Substitutions in a minibinder against a bacterial formylmethanofuran dehydrogenase subunit E domain-containing protein

The starting design was an 80-residue helical minibinder that lay against a bacterial formylmethanofuran dehydrogenase subunit E domain-containing protein. All structures and binding effects described here were model predictions, and experiments might show otherwise.

Target sequence: MTDSLIVTDHGTTLDFTYEDALRYHGPQAPGGVAHAYKVLERALGVLGGEGSVERRELVVTTAHGGPGVRDAFELVTRAVTEGRYTVDSSLARPERGNALALYVFRVGYRGASATLTVREGFVVDELITLSRKTDRTAEDESRLTVLKQEMADRVMSSPAESVYDVEIGTLPA

Starting binder sequence: MSYDSIEELKAAARELVADVADQVDSYEELEDEIREAFRDKFGEPDEDELSEFRSFVYQVILEDYPELFDSLMSELKYNF

The predicted pose of the binder on its target:
């Protein structure tokens, strides 16, 4: 097993797998959990430099209000509980269409930031359409469940660099 | 390209937003207005031209009508 997120907590090394995040969240949004996992994998890689990333110094702002995303970030960073996680629609990229618009994440660490934007092909249009349908049938619910799992599988089977583009910046002091 | 400069495109975006900001109340409605406005001003867009115009339209909305921007984005709520 080679796929885990590694951080420190006051100097103690912790590691988290996708399965850890999925168990914490539950069965509802495996795709959201997968996306957050790949965002974190990419962000830790670019923000960590030569040292480990201290989990409690990570600050997260995202346009994505989904519960799977939130829970995966909370597990790894404690940012939701500690008030370092913000949902901010102004980060959205609506020009990219309704499927991709909200998959934008800004992760800050010690004065640096990484803004991560999902690449095309990793959010399924049919999933968006079904998730927003107001009177879903039992068949719709079954299809939605399949699509959520298929999205999760596609995201998790791809390198983080293939799923998310990153732009490095700085945070205000 | 159907337009001669970025400034021409930005001006068209500001004009559109001024015209529709108090009328539009859905993402799909605004998308329709964006396409029509580009077509009326510059002719039929390609995907790159429309994407750039859309970018400026949303930039104007975020800057001048942030509550509308928030409302449009909340319509896109994800639950997966």
């Amino acid at each position: 097993m080679t796929d885990s997120l590694i951080v420190t907590d006051h100097g103690t090394t912790l590691d988290f797998t996708y399965e850890d995040a999925l168990r914490y969240h539950g069965p509802q949004a495996p795709g959201g959990v997968a996306h957050a996992y790949k965002v974190l994998e990419r962000a830790l890689g670019v923000l960590g430099g030569e040292g480990s990333v201290e989990r409690r110094e990570l600050v997260v702002t995202t346009a994505h209000g989904g519960p799977g995303v939130r829970d995966a970030f909370e597990l790894v960073t404690r940012a939701v509980t500690e008030g370092r996680y913000t949902v901010d629609s102004s980060l959205a990229r609506p020009e990219r269409g309704n499927a991709l618009a909200l998959y934008v994440f800004r992760v800050g660490y010690r004065g640096a930031s990484a803004t991560l934007t999902v690449r095309e092909g990793f959010v399924v249009d049919e999933l968006i359409t079904l998730s927003r349908k107001t009177d879903r049938t039992a068949e719709d619910e079954s299809r939605l469940t399949v699509l959520k799992q298929e999205m999760a599988d596609r995201v998790m089977s791809s390198p983080a660099e293939s799923v998310y583009d990153v732009e490095i910046g700085t945070l205000p002091a | 390209m159907s337009y001669d400069s970025i400034e021409e495109l930005k001006a068209a975006a500001r004009e559109l937003v001024a015209d529709v900001a108090d009328q539009v109340d859905s993402y799909e409605e605004l998308e329709d207005e964006i396409r029509e406005a580009f077509r009326d001003k510059f002719g039929e867009p390609d995907e790159d031209e429309l994407s750039e115009f859309r970018s400026f339209v949303y930039q104007v909305i975020l800057e001048d009508y942030p509550e509308l921007f928030d409302s449009l984005m909340s319509e896109l709520k994800y639950n997966f």

Binder Tyr27 in helix 2, Arg54, Ser55, Tyr58 and Leu62 in helix 3, and Phe69, Asp70, Met73 and Leu76 in helix 4 covered the target stretch from Ser89 to Leu102. Binder Glu75 formed a salt bridge with target Arg132, and Tyr78 and Phe80 in the C-terminal tail reached toward target Tyr103, Leu127 and Ile128. Each mutant was made from the best design so far, called the baseline, and compared with it.

Mutant 1. Asn79Asp/Phe80Ala changed the end of the tail, where Asn79 grazed target Pro67 and Phe80 lay against target Leu127, Ile128, Ser131 and Lys148. Computed binding rose sharply, and this became the baseline. Asp79 packed on target Pro67 and hydrogen-bonded to target Gln28 and, through a backbone bond, Lys148. Ala80 made a backbone-to-backbone hydrogen bond with target Gly31, while binder Tyr78 shifted onto target Leu127 and Ser131 and bonded to Tyr103. The tail seemed to have found a better seat, though the two substitutions could not be credited separately.

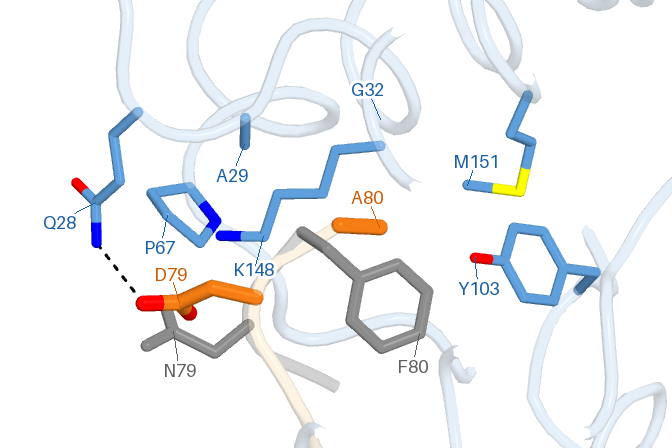
Asn79Asp/Phe80Ala near target Gln28, Pro67 and Lys148, with old side chains in gray, new ones in orange and target residues in blue. Dashes in these pictures mark polar contacts in a single prediction; the description keeps to bonds found in a majority of the models.

Mutant 2. Leu76Phe/Ala80Lys replaced a helix 4 leucine touching target Asn98, Leu102 and Arg132, and the alanine bonded to target Gly31. Computed binding fell steeply, and the baseline stood. The binder could not be placed reliably, so no contacts explained the loss; either larger side chain might have crowded the interface.

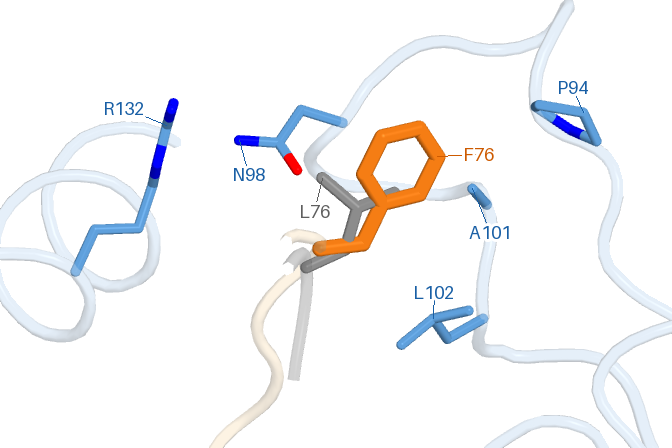
Leu76Phe with target Asn98, Ala101, Leu102 and Arg132.

Mutant 3. Lys77Gln altered a tail residue that rested on target Leu102. Computed binding went up, and the substitution was carried forward. Gln77 kept that contact and added hydrogen bonds to the backbone of target Ala63 and Gly65. A neutral amide, able both to donate and to accept hydrogen bonds, probably suited this loop better than a long, charged amine.

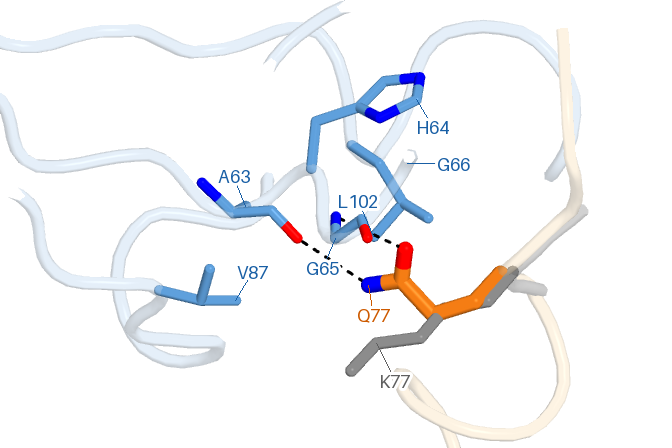
Lys77Gln with target Ala63, His64, Gly65 and Leu102.

Mutant 4. Ala80Leu enlarged the terminal residue, whose backbone bonded to target Gly31. Computed binding dropped, so alanine stayed. Leu80 packed on target Tyr103 but lost the Gly31 bond, and binder Tyr78 left target Leu127. The extra bulk apparently disturbed the seating of the tail.

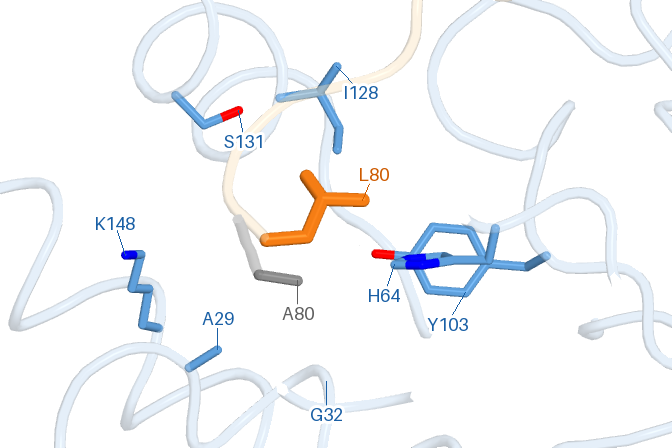
Ala80Leu with target Gly32, His64, Tyr103 and Ile128.

Mutant 5. Asp79Phe replaced an aspartate that, in this baseline, touched target Pro67 and shared a backbone hydrogen bond with target Lys148. Computed binding was essentially unchanged, and Asp79 was retained. The ring lay along target Gly65, Gly66 and Pro67, and this packing may have offset the lost bond. A negative charge did not appear essential here.

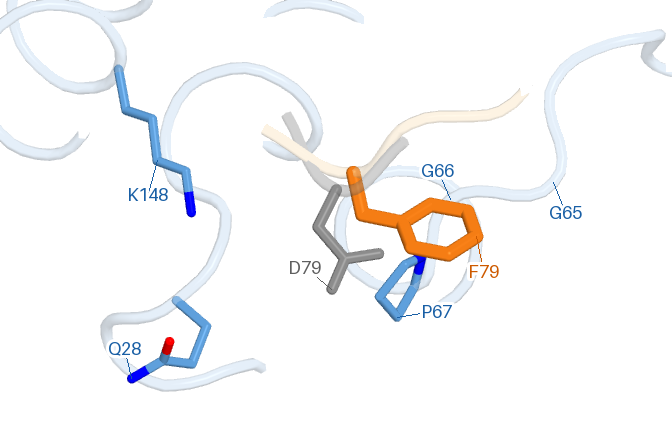
Asp79Phe with target Gly65, Gly66, Pro67 and Lys148.

Mutant 6. Leu76Phe/Gln77Lys changed the leucine on target Asn98 and Leu102 together with the glutamine bonded to target Ala63 and Gly65. A large fall in computed binding followed, and neither was kept. Phe76 added a contact with target Ala101, but Lys77 made neither hydrogen bond, and binder Tyr27 lost its bond to target Pro94. Undoing mutant 3 probably explained part of the fall; Phe76 may have added to it but was never tested alone.

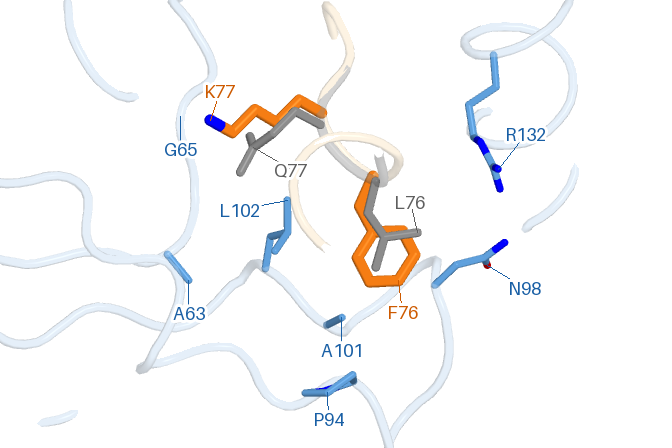
Leu76Phe/Gln77Lys with target Ala63, Gly65, Asn98 and Leu102.

Mutant 7. Tyr58Gln/Ala80Ile replaced the helix 3 ring lying on target Pro94 and Glu95, and the alanine bonded to target Gly31. Computed binding went far down, leaving the baseline in place. No dependable bound structure emerged. Lost aromatic packing and a crowded terminus were both plausible causes.

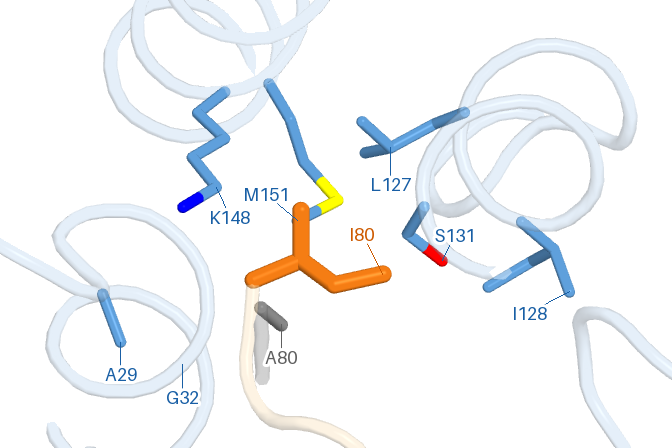
Ala80Ile with target Leu127, Ile128, Lys148 and Met151.

Mutant 8. Ala80Met put a long, flexible side chain on the residue bonded to target Gly31. Computed binding declined, and the mutant was set aside. Met80 kept that bond and packed on target Gly31, Gly32, His35, His64, Tyr103 and Met151, but binder Asp79 lost its bond to target Lys148. The added packing seemingly did not repay the disturbance to the tail.

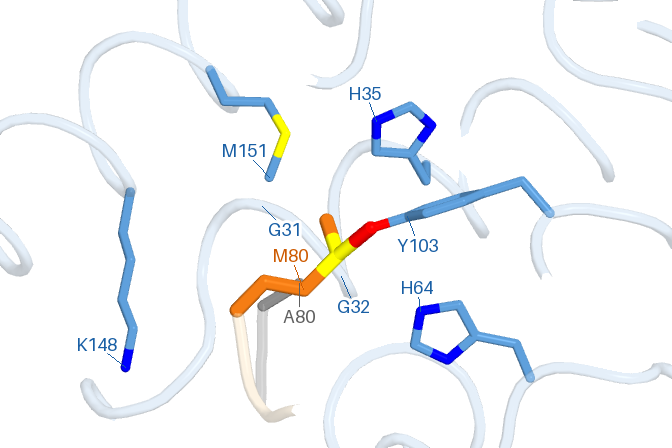
Ala80Met with target Gly31, His35, His64, Tyr103 and Met151.

Mutant 9. Tyr78Phe removed the hydroxyl from a tail residue that hydrogen-bonded to target Tyr103 and packed on it and on target Leu127, Ile128 and Ser131. Computed binding held about level, and tyrosine remained. Phe78 kept all of this packing, although the Tyr103 bond and the link from binder Asp79 to target Lys148 disappeared. The ring probably mattered more than its hydroxyl.

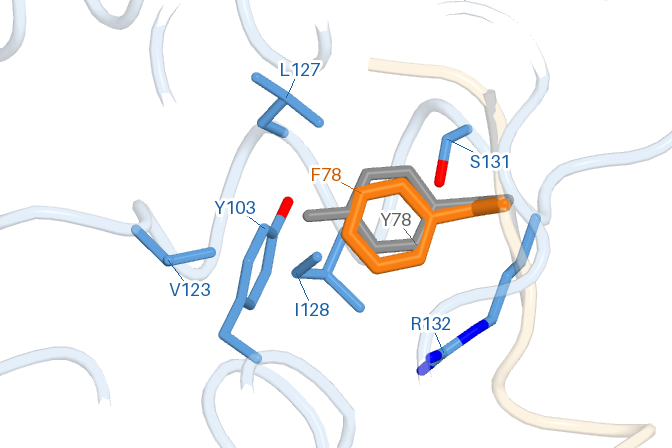
Tyr78Phe with target Tyr103, Leu127, Ile128 and Ser131.

Mutant 10. Ala80Ile, now alone, placed a branched side chain on the residue bonded to target Gly31. Computed binding went down, and the baseline was kept. Ile80 preserved that bond and reached target Leu127 and Met151, but binder Tyr78 lost its Leu127 contact and Tyr103 bond, and binder Asp79 its Lys148 bond. Isoleucine appeared to compete with Tyr78 for space. The fall was smaller than in mutant 7, suggesting that Tyr58Gln had also cost something there.

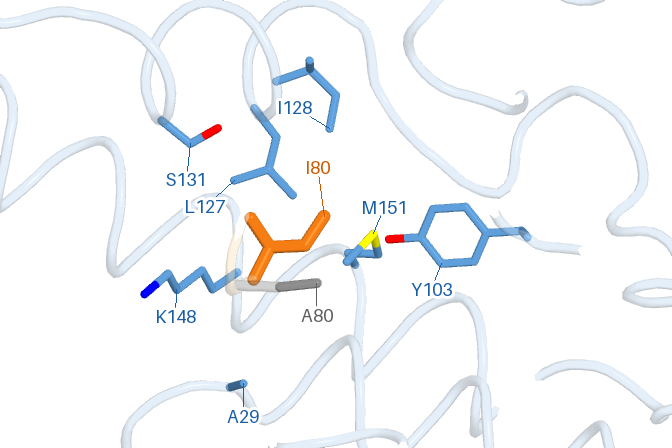
Ala80Ile with target Tyr103, Leu127, Lys148 and Met151.

Mutant 11. Tyr58Trp enlarged the helix 3 ring over target Pro94 and Glu95. Computed binding increased, giving a new baseline. Trp58 touched the same residues, while hydrogen bonds appeared from binder Glu28 to target Asn98 and from binder Asp79 to target Gln28. Prolines stack well against aromatic faces, and the broader indole may have covered Pro94 more fully.

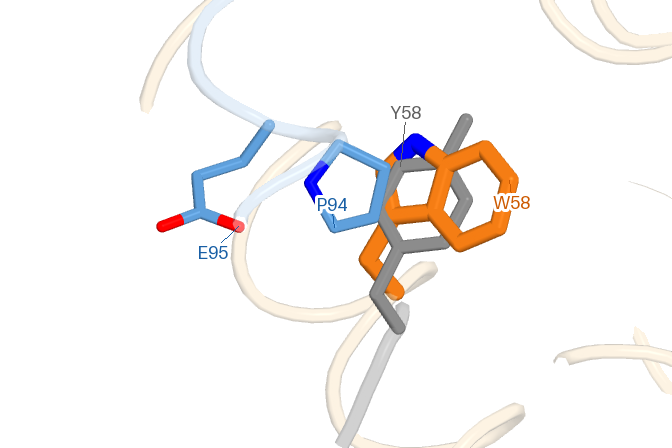
Tyr58Trp with target Pro94 and Glu95.

Mutant 12. Asp79Asn restored the original amide in place of the aspartate contacting target Gln28, Pro67 and Lys148. The result was lower computed binding, and Asp79 stayed. Asn79 held no persistent contact, and binder Ala80 lost its bond to target Gly31. Asparagine apparently offered neither the anchoring of aspartate nor the packing of phenylalanine, suggesting that Asp79 had contributed to the gain in mutant 1.

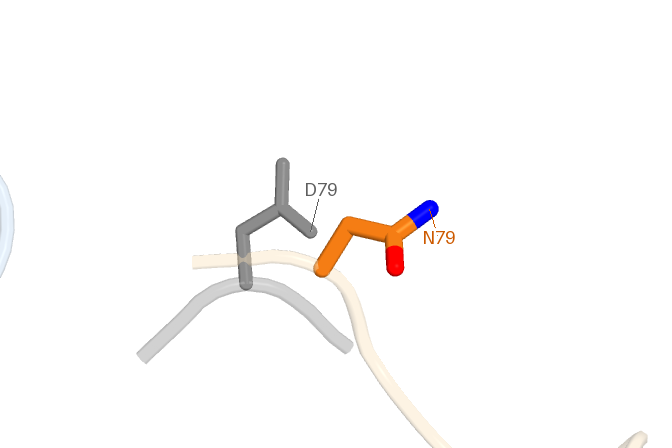
Asp79Asn, with the old binder overlaid on the new pose and no target residue near enough to draw.

Mutant 13. Phe69Tyr added a hydroxyl to the helix 4 ring that sat against target Ser89, Ser90, Ala92 and Pro94. Computed binding decreased, and phenylalanine was retained. Tyr69 gained a hydrogen bond to the backbone of target Ser89 but left Ala92 and Pro94, and binder Met73 left target Leu102. Satisfying the hydroxyl probably drew the ring off its nonpolar partners.

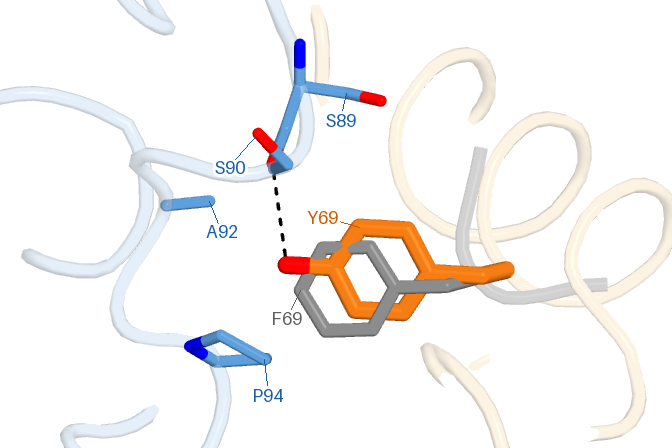
Phe69Tyr with target Ser89, Ser90, Ala92 and Pro94.

Mutant 14. Phe69Tyr/Ala80Leu changed that same ring and the terminal alanine, now bonded to target Gly31 and Gly32. Computed binding dropped heavily, and the pair was discarded. Tyr69 behaved as before, while Leu80 traded both backbone bonds for packing on target Tyr103, Leu127 and Ile128. Each substitution had been unfavorable alone, and their costs seemed to accumulate.

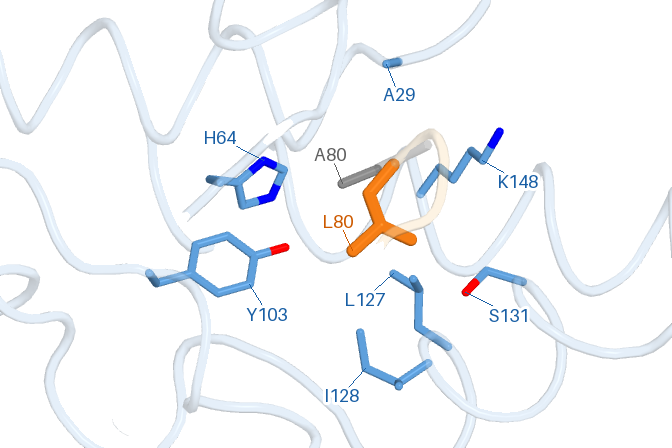
Ala80Leu with target Tyr103, Leu127 and Ile128.

Mutant 15. Glu75Ala shortened the helix 4 residue that made a salt bridge and a backbone hydrogen bond with target Arg132. There was no appreciable change in computed binding, and Glu75 stayed. Ala75 only brushed the arginine. The ion pair probably contributed little, as is common where water competes for both charges.

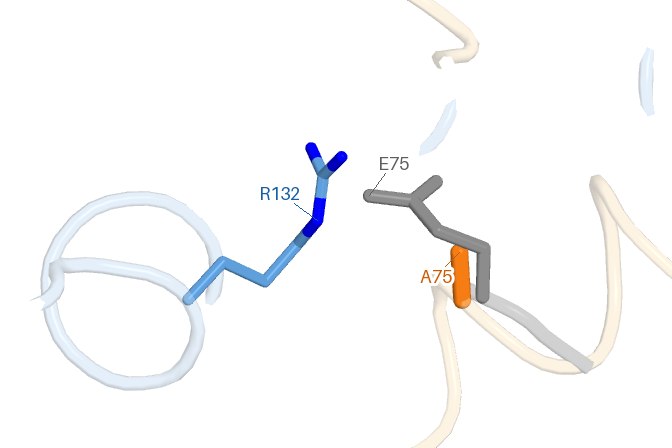
Glu75Ala with target Arg132.

Mutant 16. Met73Tyr replaced the helix 4 methionine nestled among target Ser89, Ala92, Pro94 and Leu102. Computed binding fell markedly, so the baseline stood. Tyr73 hydrogen-bonded to the backbone of target Ala63 but lost Pro94; binder Leu62 and Phe69 both left target Ser90, and Phe69 also left Ala92. The rigid ring likely pushed its neighbors away where methionine could bend to fit.

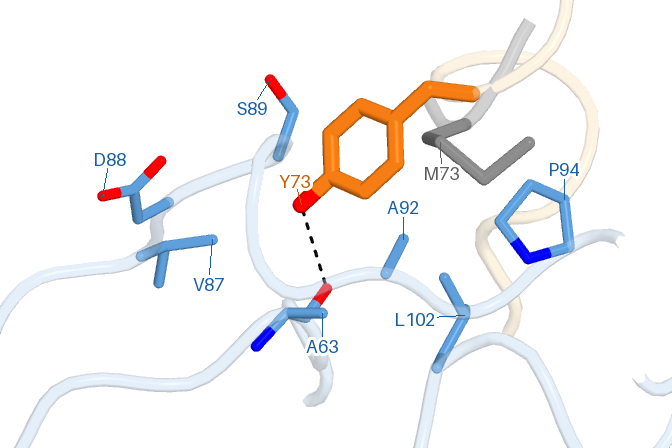
Met73Tyr with target Ala63, Ser89, Ala92, Pro94 and Leu102.

Mutant 17. Leu62Phe/Leu76Met changed the helix 3 leucine on target Ser90 and the helix 4 leucine on target Asn98 and Leu102. Computed binding went down, and neither was adopted. Phe62 still touched Ser90, but Met76 kept only Asn98. Binder Phe69 lost target Ser90 and Ala92, and binder Met73 lost target Leu102. Packing along helix 4 appeared to loosen, though which substitution was responsible remained unresolved.

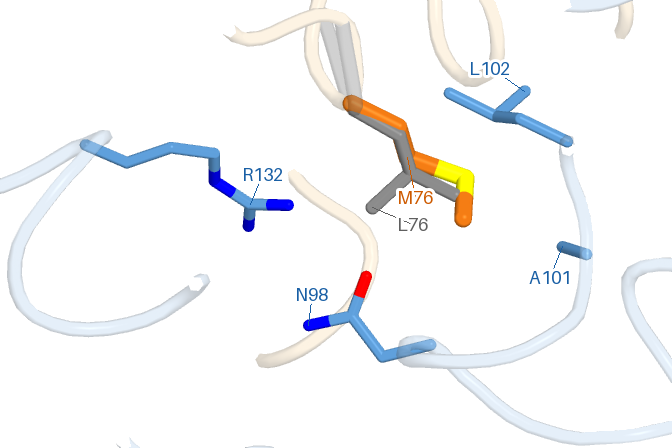
Leu76Met with target Asn98, Ala101 and Leu102.

The best design overall was mutant 11, carrying Tyr58Trp/Lys77Gln/Asn79Asp/Phe80Ala. Its computed binding was far above that of the starting design, and its interface was predicted with confidence.

Final binder sequence: MSYDSIEELKAAARELVADVADQVDSYEELEDEIREAFRDKFGEPDEDELSEFRSFVWQVILEDYPELFDSLMSELQYDA

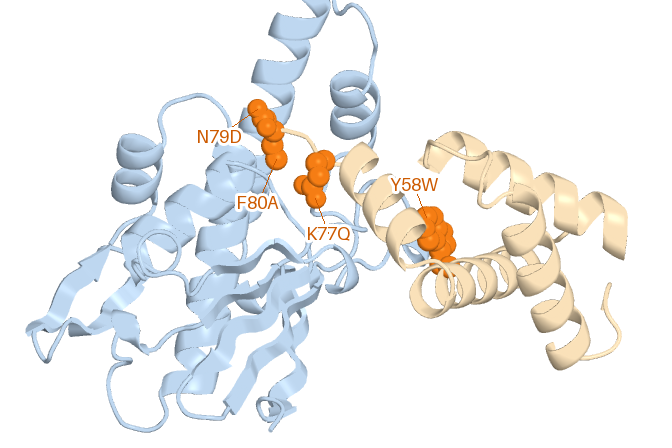
The final complex, with the target in pale blue, the binder in pale orange and side chains that differ from the start as orange spheres.

The predictions favored a close-fitting, largely nonpolar cover over target Ser89 to Leu102, centered on Pro94. On the binder this meant a large aromatic at 58, best as tryptophan, a ring without a hydroxyl at 69 and flexible methionine at 73. Leucines at 62 and 76 were preferred, although they were only changed in double mutants. Binder Tyr27 and Asp70 supplied hydrogen bonds but were never varied.

In the binder's tail, the predictions favored glutamine at 77 to bond with the backbone of target Ala63 and Gly65, and an aromatic ring at 78 against target Tyr103, Leu127 and Ile128. Position 79 suited aspartate, with phenylalanine comparable where tested, and position 80 suited a small alanine whose backbone met target Gly31 and Gly32. The hydroxyl of binder Tyr78 and the salt bridge from binder Glu75 appeared dispensable. The choices to avoid were lysine at 77, asparagine at 79, bulk at 80, and tyrosine at 69 or 73, where a new hydrogen bond came at the expense of existing packing.